User: How can a nanobody grip a site where greasy and aromatic side chains lie among lysines and an arginine? The target is an archaeal DUF5611 domain-containing protein.

Target: MREYPIKKNHRIDDEMLHSLMKEIFGNVSREGDFLVSSYGSLDVIRVKFSGKNLLVETSSNNKKELYQETISRYNNFIERATGYSAKERKKLLTKI

Starting nanobody: QVQLQESGGGLVQPGGSLRLSCAASGLTVSTYNMGWFRQAPGKEREFVAMILSLGGIIDYADSVKGRFTISRDNGKNTVYLQMDSLKPEDTAVYYCAANEDDDKLLYSPSNVGSWGQGTQVTVSS

The predicted pose of the binder on its target:
């Protein structure tokens, strides 16, 4: 499970998150507090809000030929859901 | 400045085990694609294992699958390679590798952004 900070002033609610997951991964469903999708090399992408963060759980398969496109889609999802690019997130976590 | 420092190499008999460590500074192992390569004498560096920043996706070279396990400890900012059932053909210098670009997989040395100095693993009877 991994937490992603949501950028201050980035507006995202449950309906927007649902629509985004459907747009990017092509499917979305509800399981309790989680929104759940699958795409490419990820059999499970489970997402919920946690305070000012996005909690994401993933489960992968062994389809190596799909890794590159899956990673690109997933990173796009996280960027659009949180308002931070991958590069920006790394700067937030690197203190040295 | 990114620094990767490997340790844990050594001489071991066939069937033995070693655990390599890669202590990182200047990056956070949880947010970078991290991996291990190895180079046997007279050969090119070859992919051994990687652990992606994405959800902890892990992959191995076919020659080590089932025998080697990559992991990370975010609290110590360290990546590990547990090597079990070692064979003479595993003899090599093992290098820790990292890439800042999340979209570049660590299957090829050309995709590596930062290398460690290497640690020698020798498997000999």
């Amino acid at each position: 499970m991994r937490e992603y900070p949501i950028k201050k002033n980035h507006r995202i609610d449950d309906e927007m998150l649902h629509s985004l997951m459907k747009e990017i991964f092509g499917n979305v469903s509800r399981e309790g507090d989680f929104l759940v999708s699958s795409y490419g090399s990820l059999d499970v992408i489970r997402v919920k809000f946690s305070g000012k963060n996005l909690l994401v759980e993933t489960s992968s398969n062994n389809k190596k030929e799909l890794y590159q496109e899956t990673i690109s889609r997933y990173n796009n999802f996280i960027e659009r859901a949180t308002g931070y690019s991958a590069k920006e997130r790394k700067k937030l976590l690197t203190k040295i | 400045q990114v620094q990767l420092q490997e340790s844990g190499g050594g001489l071991v008999q066939p069937g033995g085990s070693l655990r390599l460590s890669c202590a990182a500074s200047g990056l956070t192992v949880s947010t970078y694609n991290m991996g291990w390569f190895r180079q046997a004498p007279g050969k090119e560096r070859e992919f051994v294992a990687m652990i992606l920043s994405l959800g902890g996706i892990i992959d191995y070279a076919d020659s080590v699958k089932g025998r080697f396990t990559i992991s990370r400890d975010n609290g110590k900012n360290t990546v590990y390679l547990q090597m079990d059932s070692l064979k003479p053909e595993d003899t090599a210098v093992y290098y820790c590798a990292a890439n800042e670009d999340d979209d570049k997989l660590l299957y090829s040395p050309s995709n590596v952004g930062s290398w460690g100095q290497g640690t020698q693993v020798t498997v000999s009877s």

Reply: It has to cover nonpolar surface while leaving the charges near water or a partner. Every structure and binding effect here is computed, not measured. Numbering runs sequentially along each chain, not by an antibody scheme.

User: Take the nanobody mutant T31I+S53Y. Thr31 in CDR1 rests on target Leu93, and Ser53 in CDR2 grazes target Arg2.

Reply: The predicted effect is positive, making it the running best. In a shifted pose, Ile31 lies against target Lys90 and Leu93, while Tyr53 covers Arg2 and Ile71 and hydrogen-bonds to Tyr4. Both bond to the target through backbone as well. The larger side chains probably bury more surface, though their contributions can't be separated.

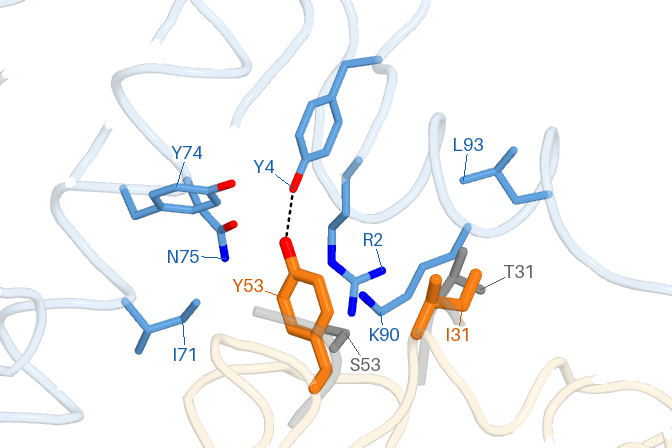
T31I+S53Y near target Arg2, Ile71, Lys90 and Leu93, with old side chains gray, new ones orange and target residues blue. Throughout, dashed lines are the polar contacts of just the one model drawn; some don't hold up in repeat predictions, and the text doesn't count them.

User: What about L105N? Leu105 in CDR3 leans on target Tyr67.

Reply: It is predicted to weaken binding sharply, and no reliable complex emerges. A polar amide is probably a poor substitute for leucine against that ring.

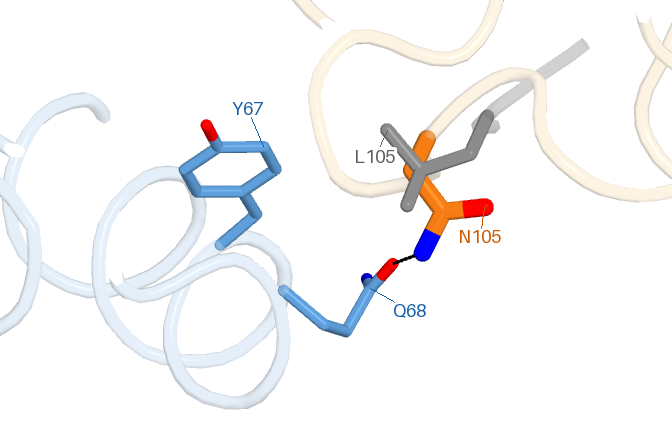
L105N beside target Tyr67 and Gln68.

User: And Y53T+D59S? Tyr53 engages target Arg2, Tyr4 and Ile71, and Asp59 meets target Lys64.

Reply: This is a poorer predicted binder, with an uncertain placement. Losing the ring, the acid beside a lysine, or both could be responsible.

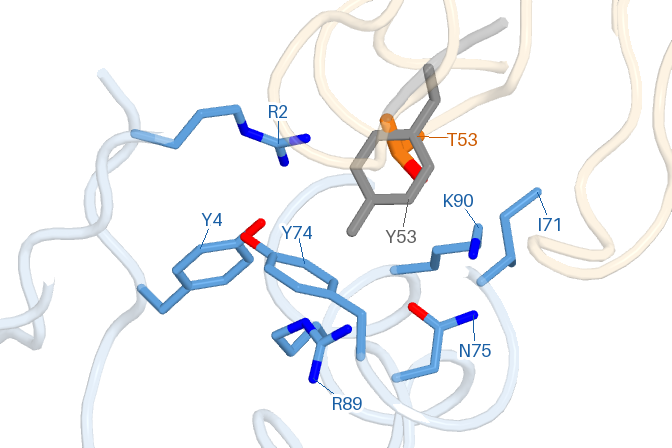
Y53T near target Arg2, Tyr4 and Ile71.

User: How does L54F fare? Leu54 sits among target Leu42, Tyr67, Thr70, Ile71 and Tyr74.

Reply: The mutation is predicted to be strongly beneficial and is carried forward. Phe54 contacts Leu42, Ile71 and Tyr74, while neighboring Tyr53 now reaches target Tyr74 and Asn75. The ring plausibly fills this hydrophobic patch more fully in this loop arrangement.

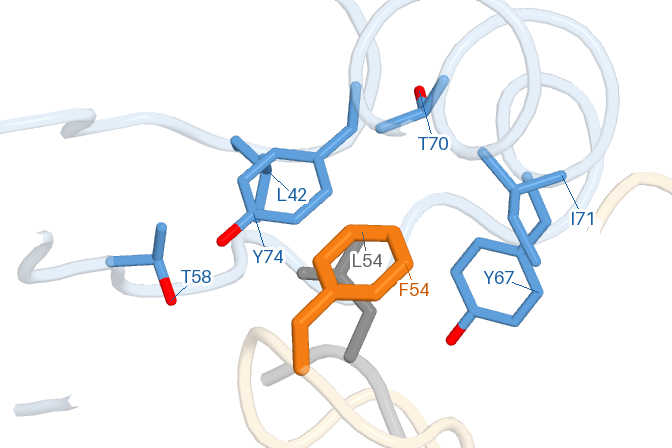
L54F among target Leu42, Ile71 and Tyr74.

User: Tyr32 lies against target Lys90. What does Y32R do?

Reply: Its predicted effect is strongly negative. Arg32 still touches Lys90, but brings two positive charges together, so repulsion is the likely cause.

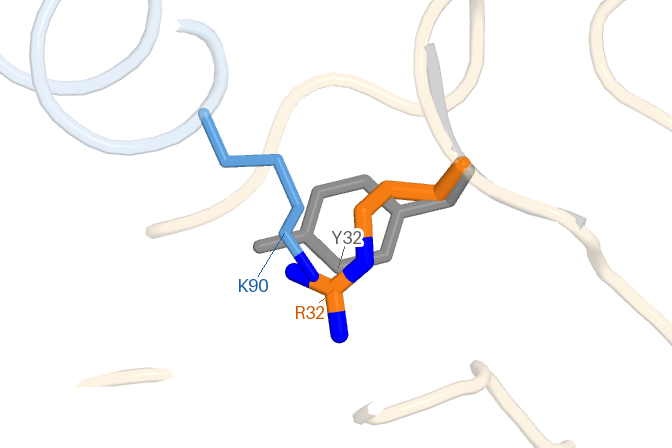
Y32R beside target Lys90.

User: Consider G26E+Y53I. Gly26 skims target Thr94, while Tyr53 rests on target Tyr74 and hydrogen-bonds to Asn75 and Arg89.

Reply: That makes a much poorer predicted binder. Glu26 stays peripheral, and Ile53 only brushes target Arg2 and Asn75. Isoleucine lacks tyrosine's reach and hydroxyl, which may explain the loss, although Glu26 could contribute.

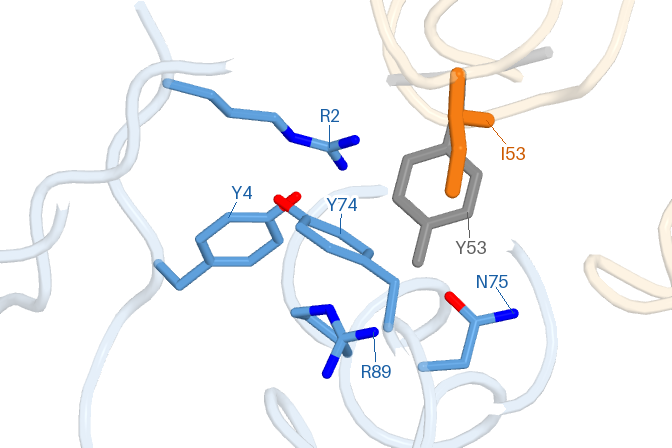
Y53I near target Tyr74, Asn75 and Arg89.

User: What of G55F+S108D? Gly55 makes a backbone hydrogen bond with target Thr58, and Ser108 has no lasting contact.

Reply: The pair is predicted to be roughly neutral, so the running best stands. Phe55 meets target Arg2, Thr58 and Tyr74, and Asp108 remains unengaged. The pose shifts and CDR1 loses packing against target Lys90 and Leu93, perhaps offsetting the gains.

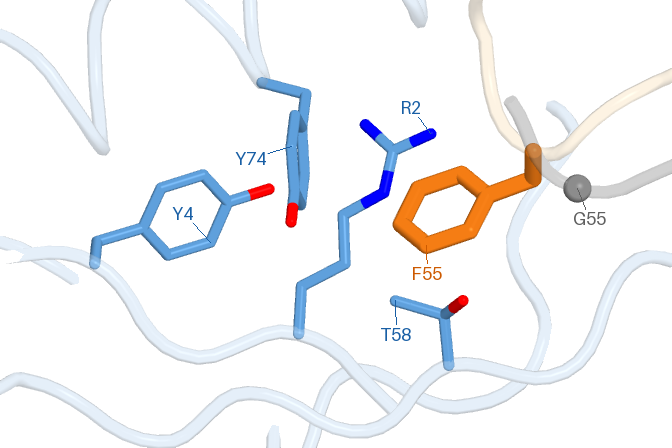
G55F near target Arg2, Thr58 and Tyr74, with the old binder laid onto the new pose.

User: And S30I+D59Y? Ser30 has a backbone hydrogen bond with target Arg2, and Asp59 touches target Lys64 and Tyr67.

Reply: Predicted binding weakens greatly. The nanobody docks differently, with Ile30 on target Leu93 and Tyr59 against Ser41, Ser60, Tyr67 and Ile71. These new contacts apparently fail to make up for the former arrangement.

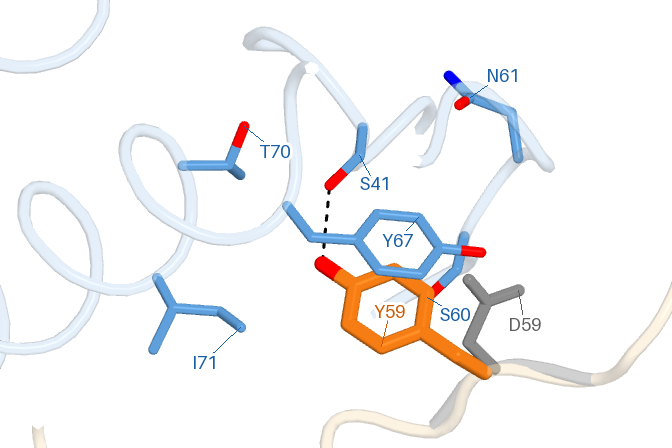
D59Y near target Ser41, Ser60, Tyr67 and Ile71, with the old binder laid onto the new pose.

User: What happens with I58H+D59W? Ile58 has a backbone hydrogen bond with target Tyr67, next to Asp59's contacts with Lys64 and Tyr67.

Reply: The mutant is predicted to be highly deleterious and has no dependable docking. Every replacement of Asp59 so far removes an acid near Lys64, a possible common cause, but each comes with another mutation.

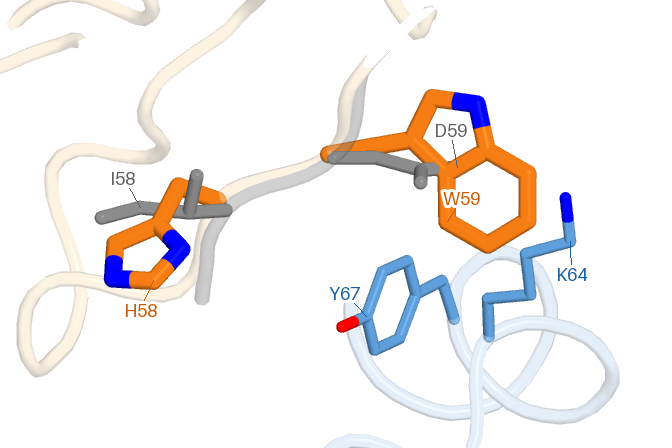
I58H+D59W near target Lys64 and Tyr67, with the mutant laid onto the earlier pose.

User: How about Y32W+N33L? Tyr32 contacts target Lys90, and Asn33 only just reaches target Ile71.

Reply: The predicted effect is severely negative, and the binding mode is unresolved. Extra bulk might crowd CDR1, but there are no trustworthy contacts to show it.

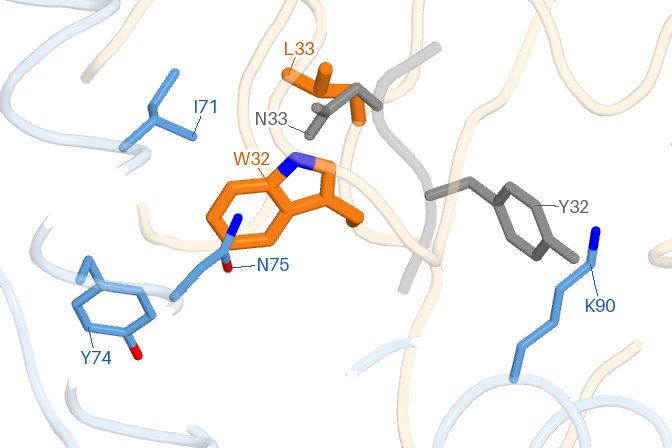
Y32W+N33L near target Ile71 and Lys90.

User: Take F54L+G55L. Phe54 covers target Leu42, Ile71 and Tyr74, and Gly55 has its backbone bond with target Thr58.

Reply: This is a better predicted binder and becomes the running best. The pose shifts: Leu54 keeps Ile71 and Tyr74, while Leu55 takes over Leu42 and also meets Tyr67 and Ile71. They form backbone hydrogen bonds with target Arg2 and Ser60, respectively. Phenylalanine beats leucine when glycine follows it, so the gain probably comes from two leucines sharing the patch.

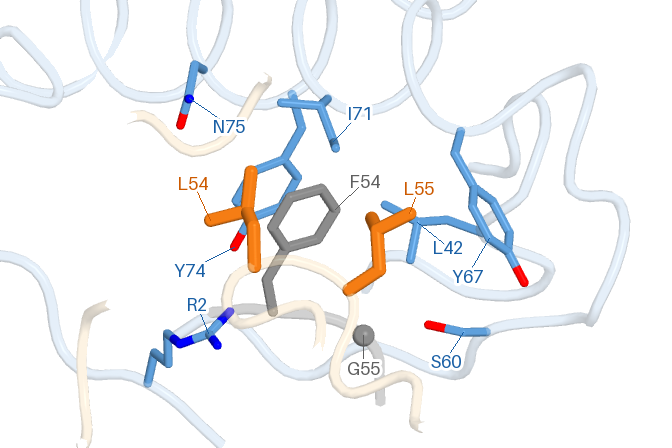
F54L+G55L among target Arg2, Leu42, Ser60, Tyr67, Ile71 and Tyr74.

User: And T28D+L52Y? Thr28 grazes target Thr94, and Leu52 nestles against target Tyr67 and Ile71.

Reply: They are predicted to weaken binding substantially. Asp28 makes no stable contact. Tyr52 keeps Ile71 and hydrogen-bonds to target Asn75, but Leu54 leaves Ile71 and Leu55 leaves Tyr67. The larger ring may disrupt its neighbors' fit.

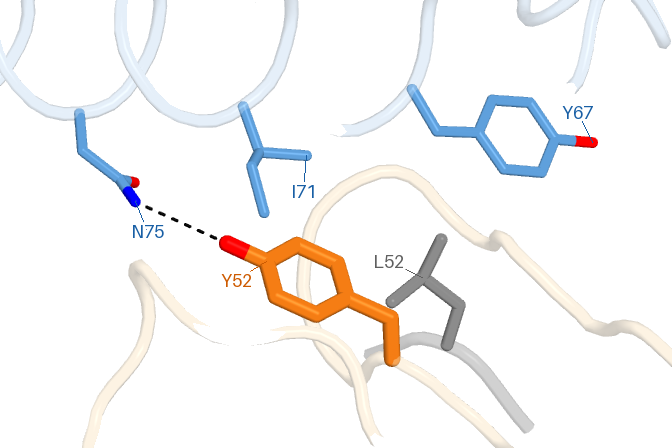
L52Y near target Tyr67, Ile71 and Asn75.

User: What does E100A+D102E do? Glu100 has a backbone hydrogen bond with target Lys90. Asp102 forms a salt bridge with that lysine and a hydrogen bond with target Asn75.

Reply: The predicted effect is markedly negative. Ala100 scarcely reaches Lys90, and Glu102 keeps the salt bridge but loses Asn75. Side-chain length at 102 and the missing acid at 100 could both matter.

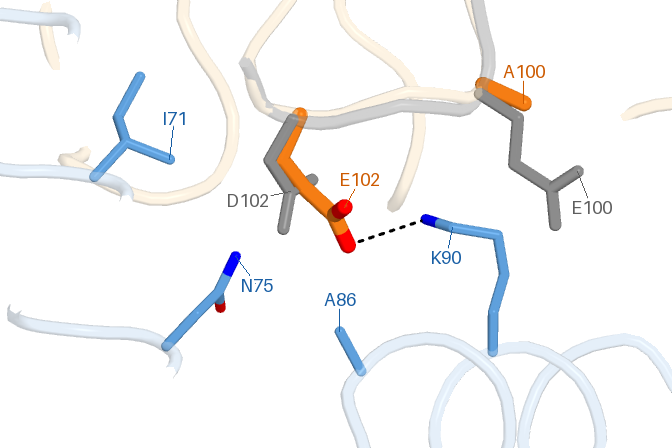
E100A+D102E near target Asn75 and Lys90.

User: Consider L54P+D103S. Leu54 engages target Arg2, Ile71 and Tyr74, and Asp103 has a backbone hydrogen bond with target Gln68.

Reply: This mutant is predicted to be deleterious. Pro54 retains Arg2 and Tyr74 but loses Ile71, Ser103 merely brushes Gln68, and Leu52 loses its packing. Proline may reshape CDR2, though the lost Gln68 bond could count too.

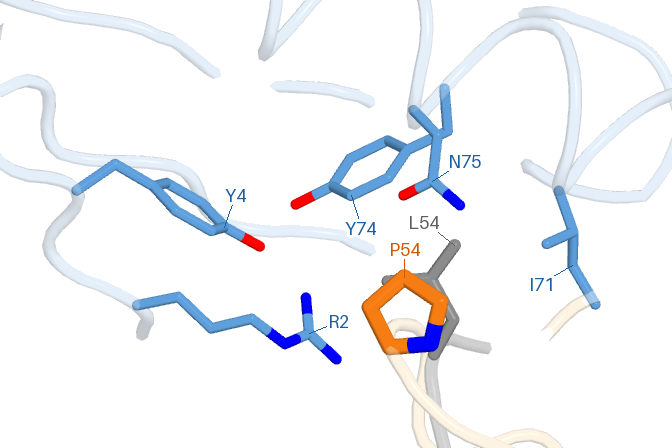
L54P near target Arg2, Ile71 and Tyr74.

User: What about I31Q+Y107P? Ile31 lies on target Lys90 and Leu93, and Tyr107 lightly touches target Lys64 and Tyr67.

Reply: It is a far poorer predicted binder. Gln31 keeps only Leu93, Pro107 is out of steady contact, and Leu52 and Leu54 slip off target Ile71. A more polar residue at 31 or a constrained CDR3 might unseat the nanobody.

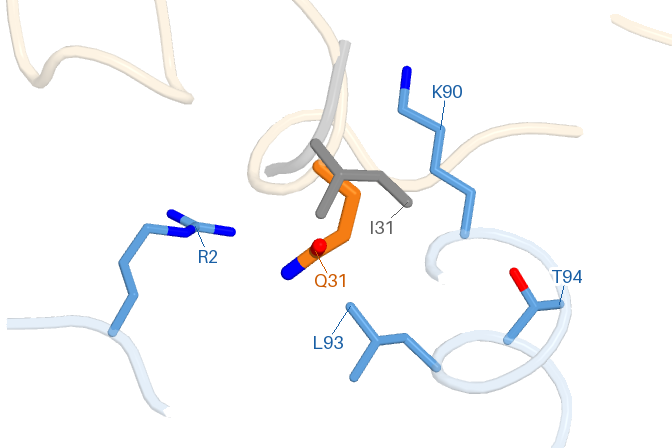
I31Q near target Lys90 and Leu93.

User: And I31K+E100D? Both old residues have backbone hydrogen bonds with target Lys90, and Ile31 also covers Lys90 and Leu93.

Reply: The change is predicted to weaken binding. Lys31 keeps its backbone bond and adds hydrogen bonds to the backbone of target Arg89 and Leu92, but gives up the packing. Asp100 hardly touches Lys90. Exposed hydrogen bonds compete with water, so they may not repay these losses.

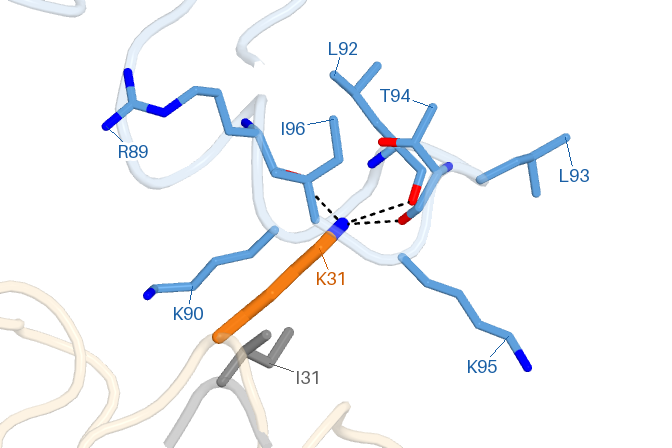
I31K near target Arg89, Lys90, Leu92 and Leu93.

User: How does Y53K+D102N fare? Tyr53 lies against target Arg2 and Lys90, and Asp102 links target Asn75 and Lys90.

Reply: The predicted effect is heavily negative, with no credible pose. Adding a positive charge and removing a negative one probably both suit this basic surface badly.

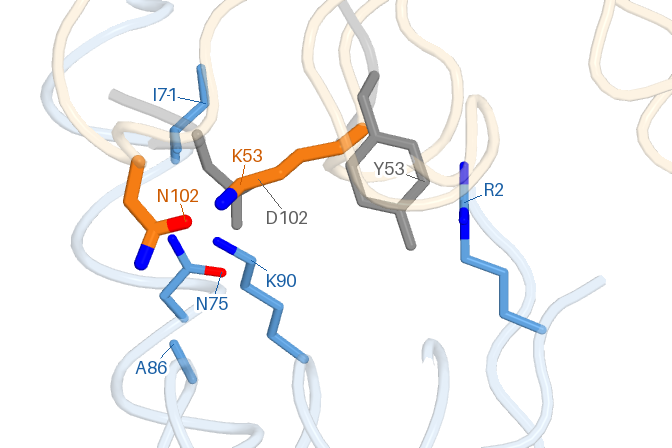
Y53K+D102N near target Arg2, Asn75 and Lys90.

User: What of L55Y+E100Q? Leu55 fits against target Leu42, Tyr67 and Ile71, with a backbone bond to Ser60, and Glu100 has its backbone bond with Lys90.

Reply: The pair is predicted to be very deleterious, and its placement is unclear. Phenylalanine is tolerated at 55 in an earlier context, so ring size alone is a doubtful explanation. The hydroxyl, the changed neighbor at 54 or the lost acid could matter.

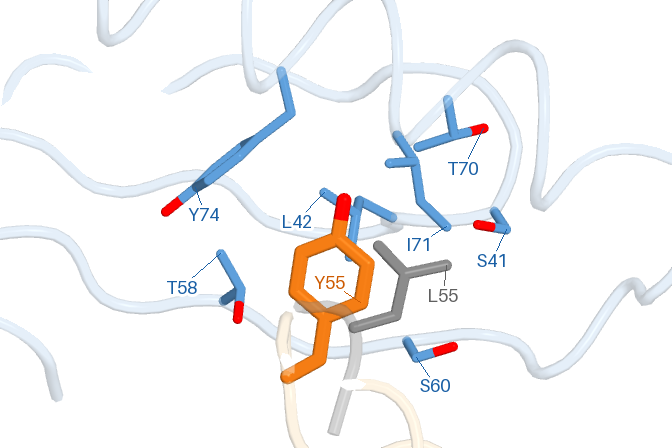
L55Y near target Leu42, Ser60 and Ile71.

User: Which design comes out best overall, and what does this target want?

Reply: It is T31I+S53Y+G55L, with position 54 back at leucine. It is a far better predicted binder than the start, with a confidently modelled interface.

Final nanobody: QVQLQESGGGLVQPGGSLRLSCAASGLTVSIYNMGWFRQAPGKEREFVAMILYLLGIIDYADSVKGRFTISRDNGKNTVYLQMDSLKPEDTAVYYCAANEDDDKLLYSPSNVGSWGQGTQVTVSS

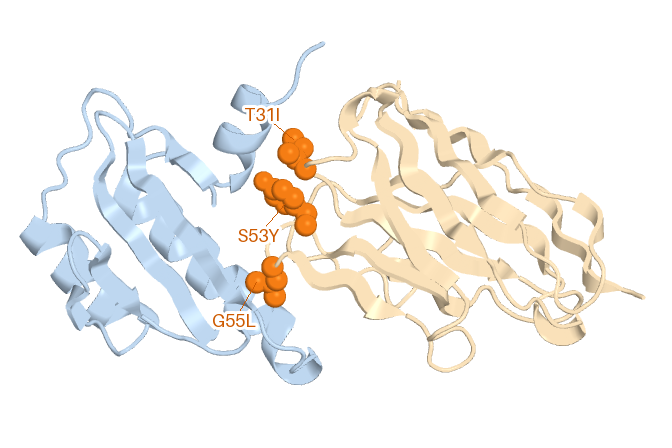
The whole final complex, with the target pale blue, the nanobody pale orange and side chains that differ from the start as orange spheres.

The predictions favor a hydrophobic CDR2, with Leu52, Leu54, Leu55 and Ile57 spread over target Leu42, Tyr67, Ile71 and Tyr74, helped by CDR3's Leu105 on Tyr67. They favor nonpolar Ile31 against target Lys90 and Leu93, and aromatic Tyr53 against Arg2 and Lys90. Around these, they favor keeping the nanobody's acids: Asp59 at target Lys64, Glu100 and Asp102 at Lys90, and Asp103 at Gln68.

They argue most directly against a positive charge at 32 and a polar replacement for Leu105. Large rings at 52 or 59, proline at 54 and polar residues at 31 also look unfavorable, though that evidence comes from paired mutations.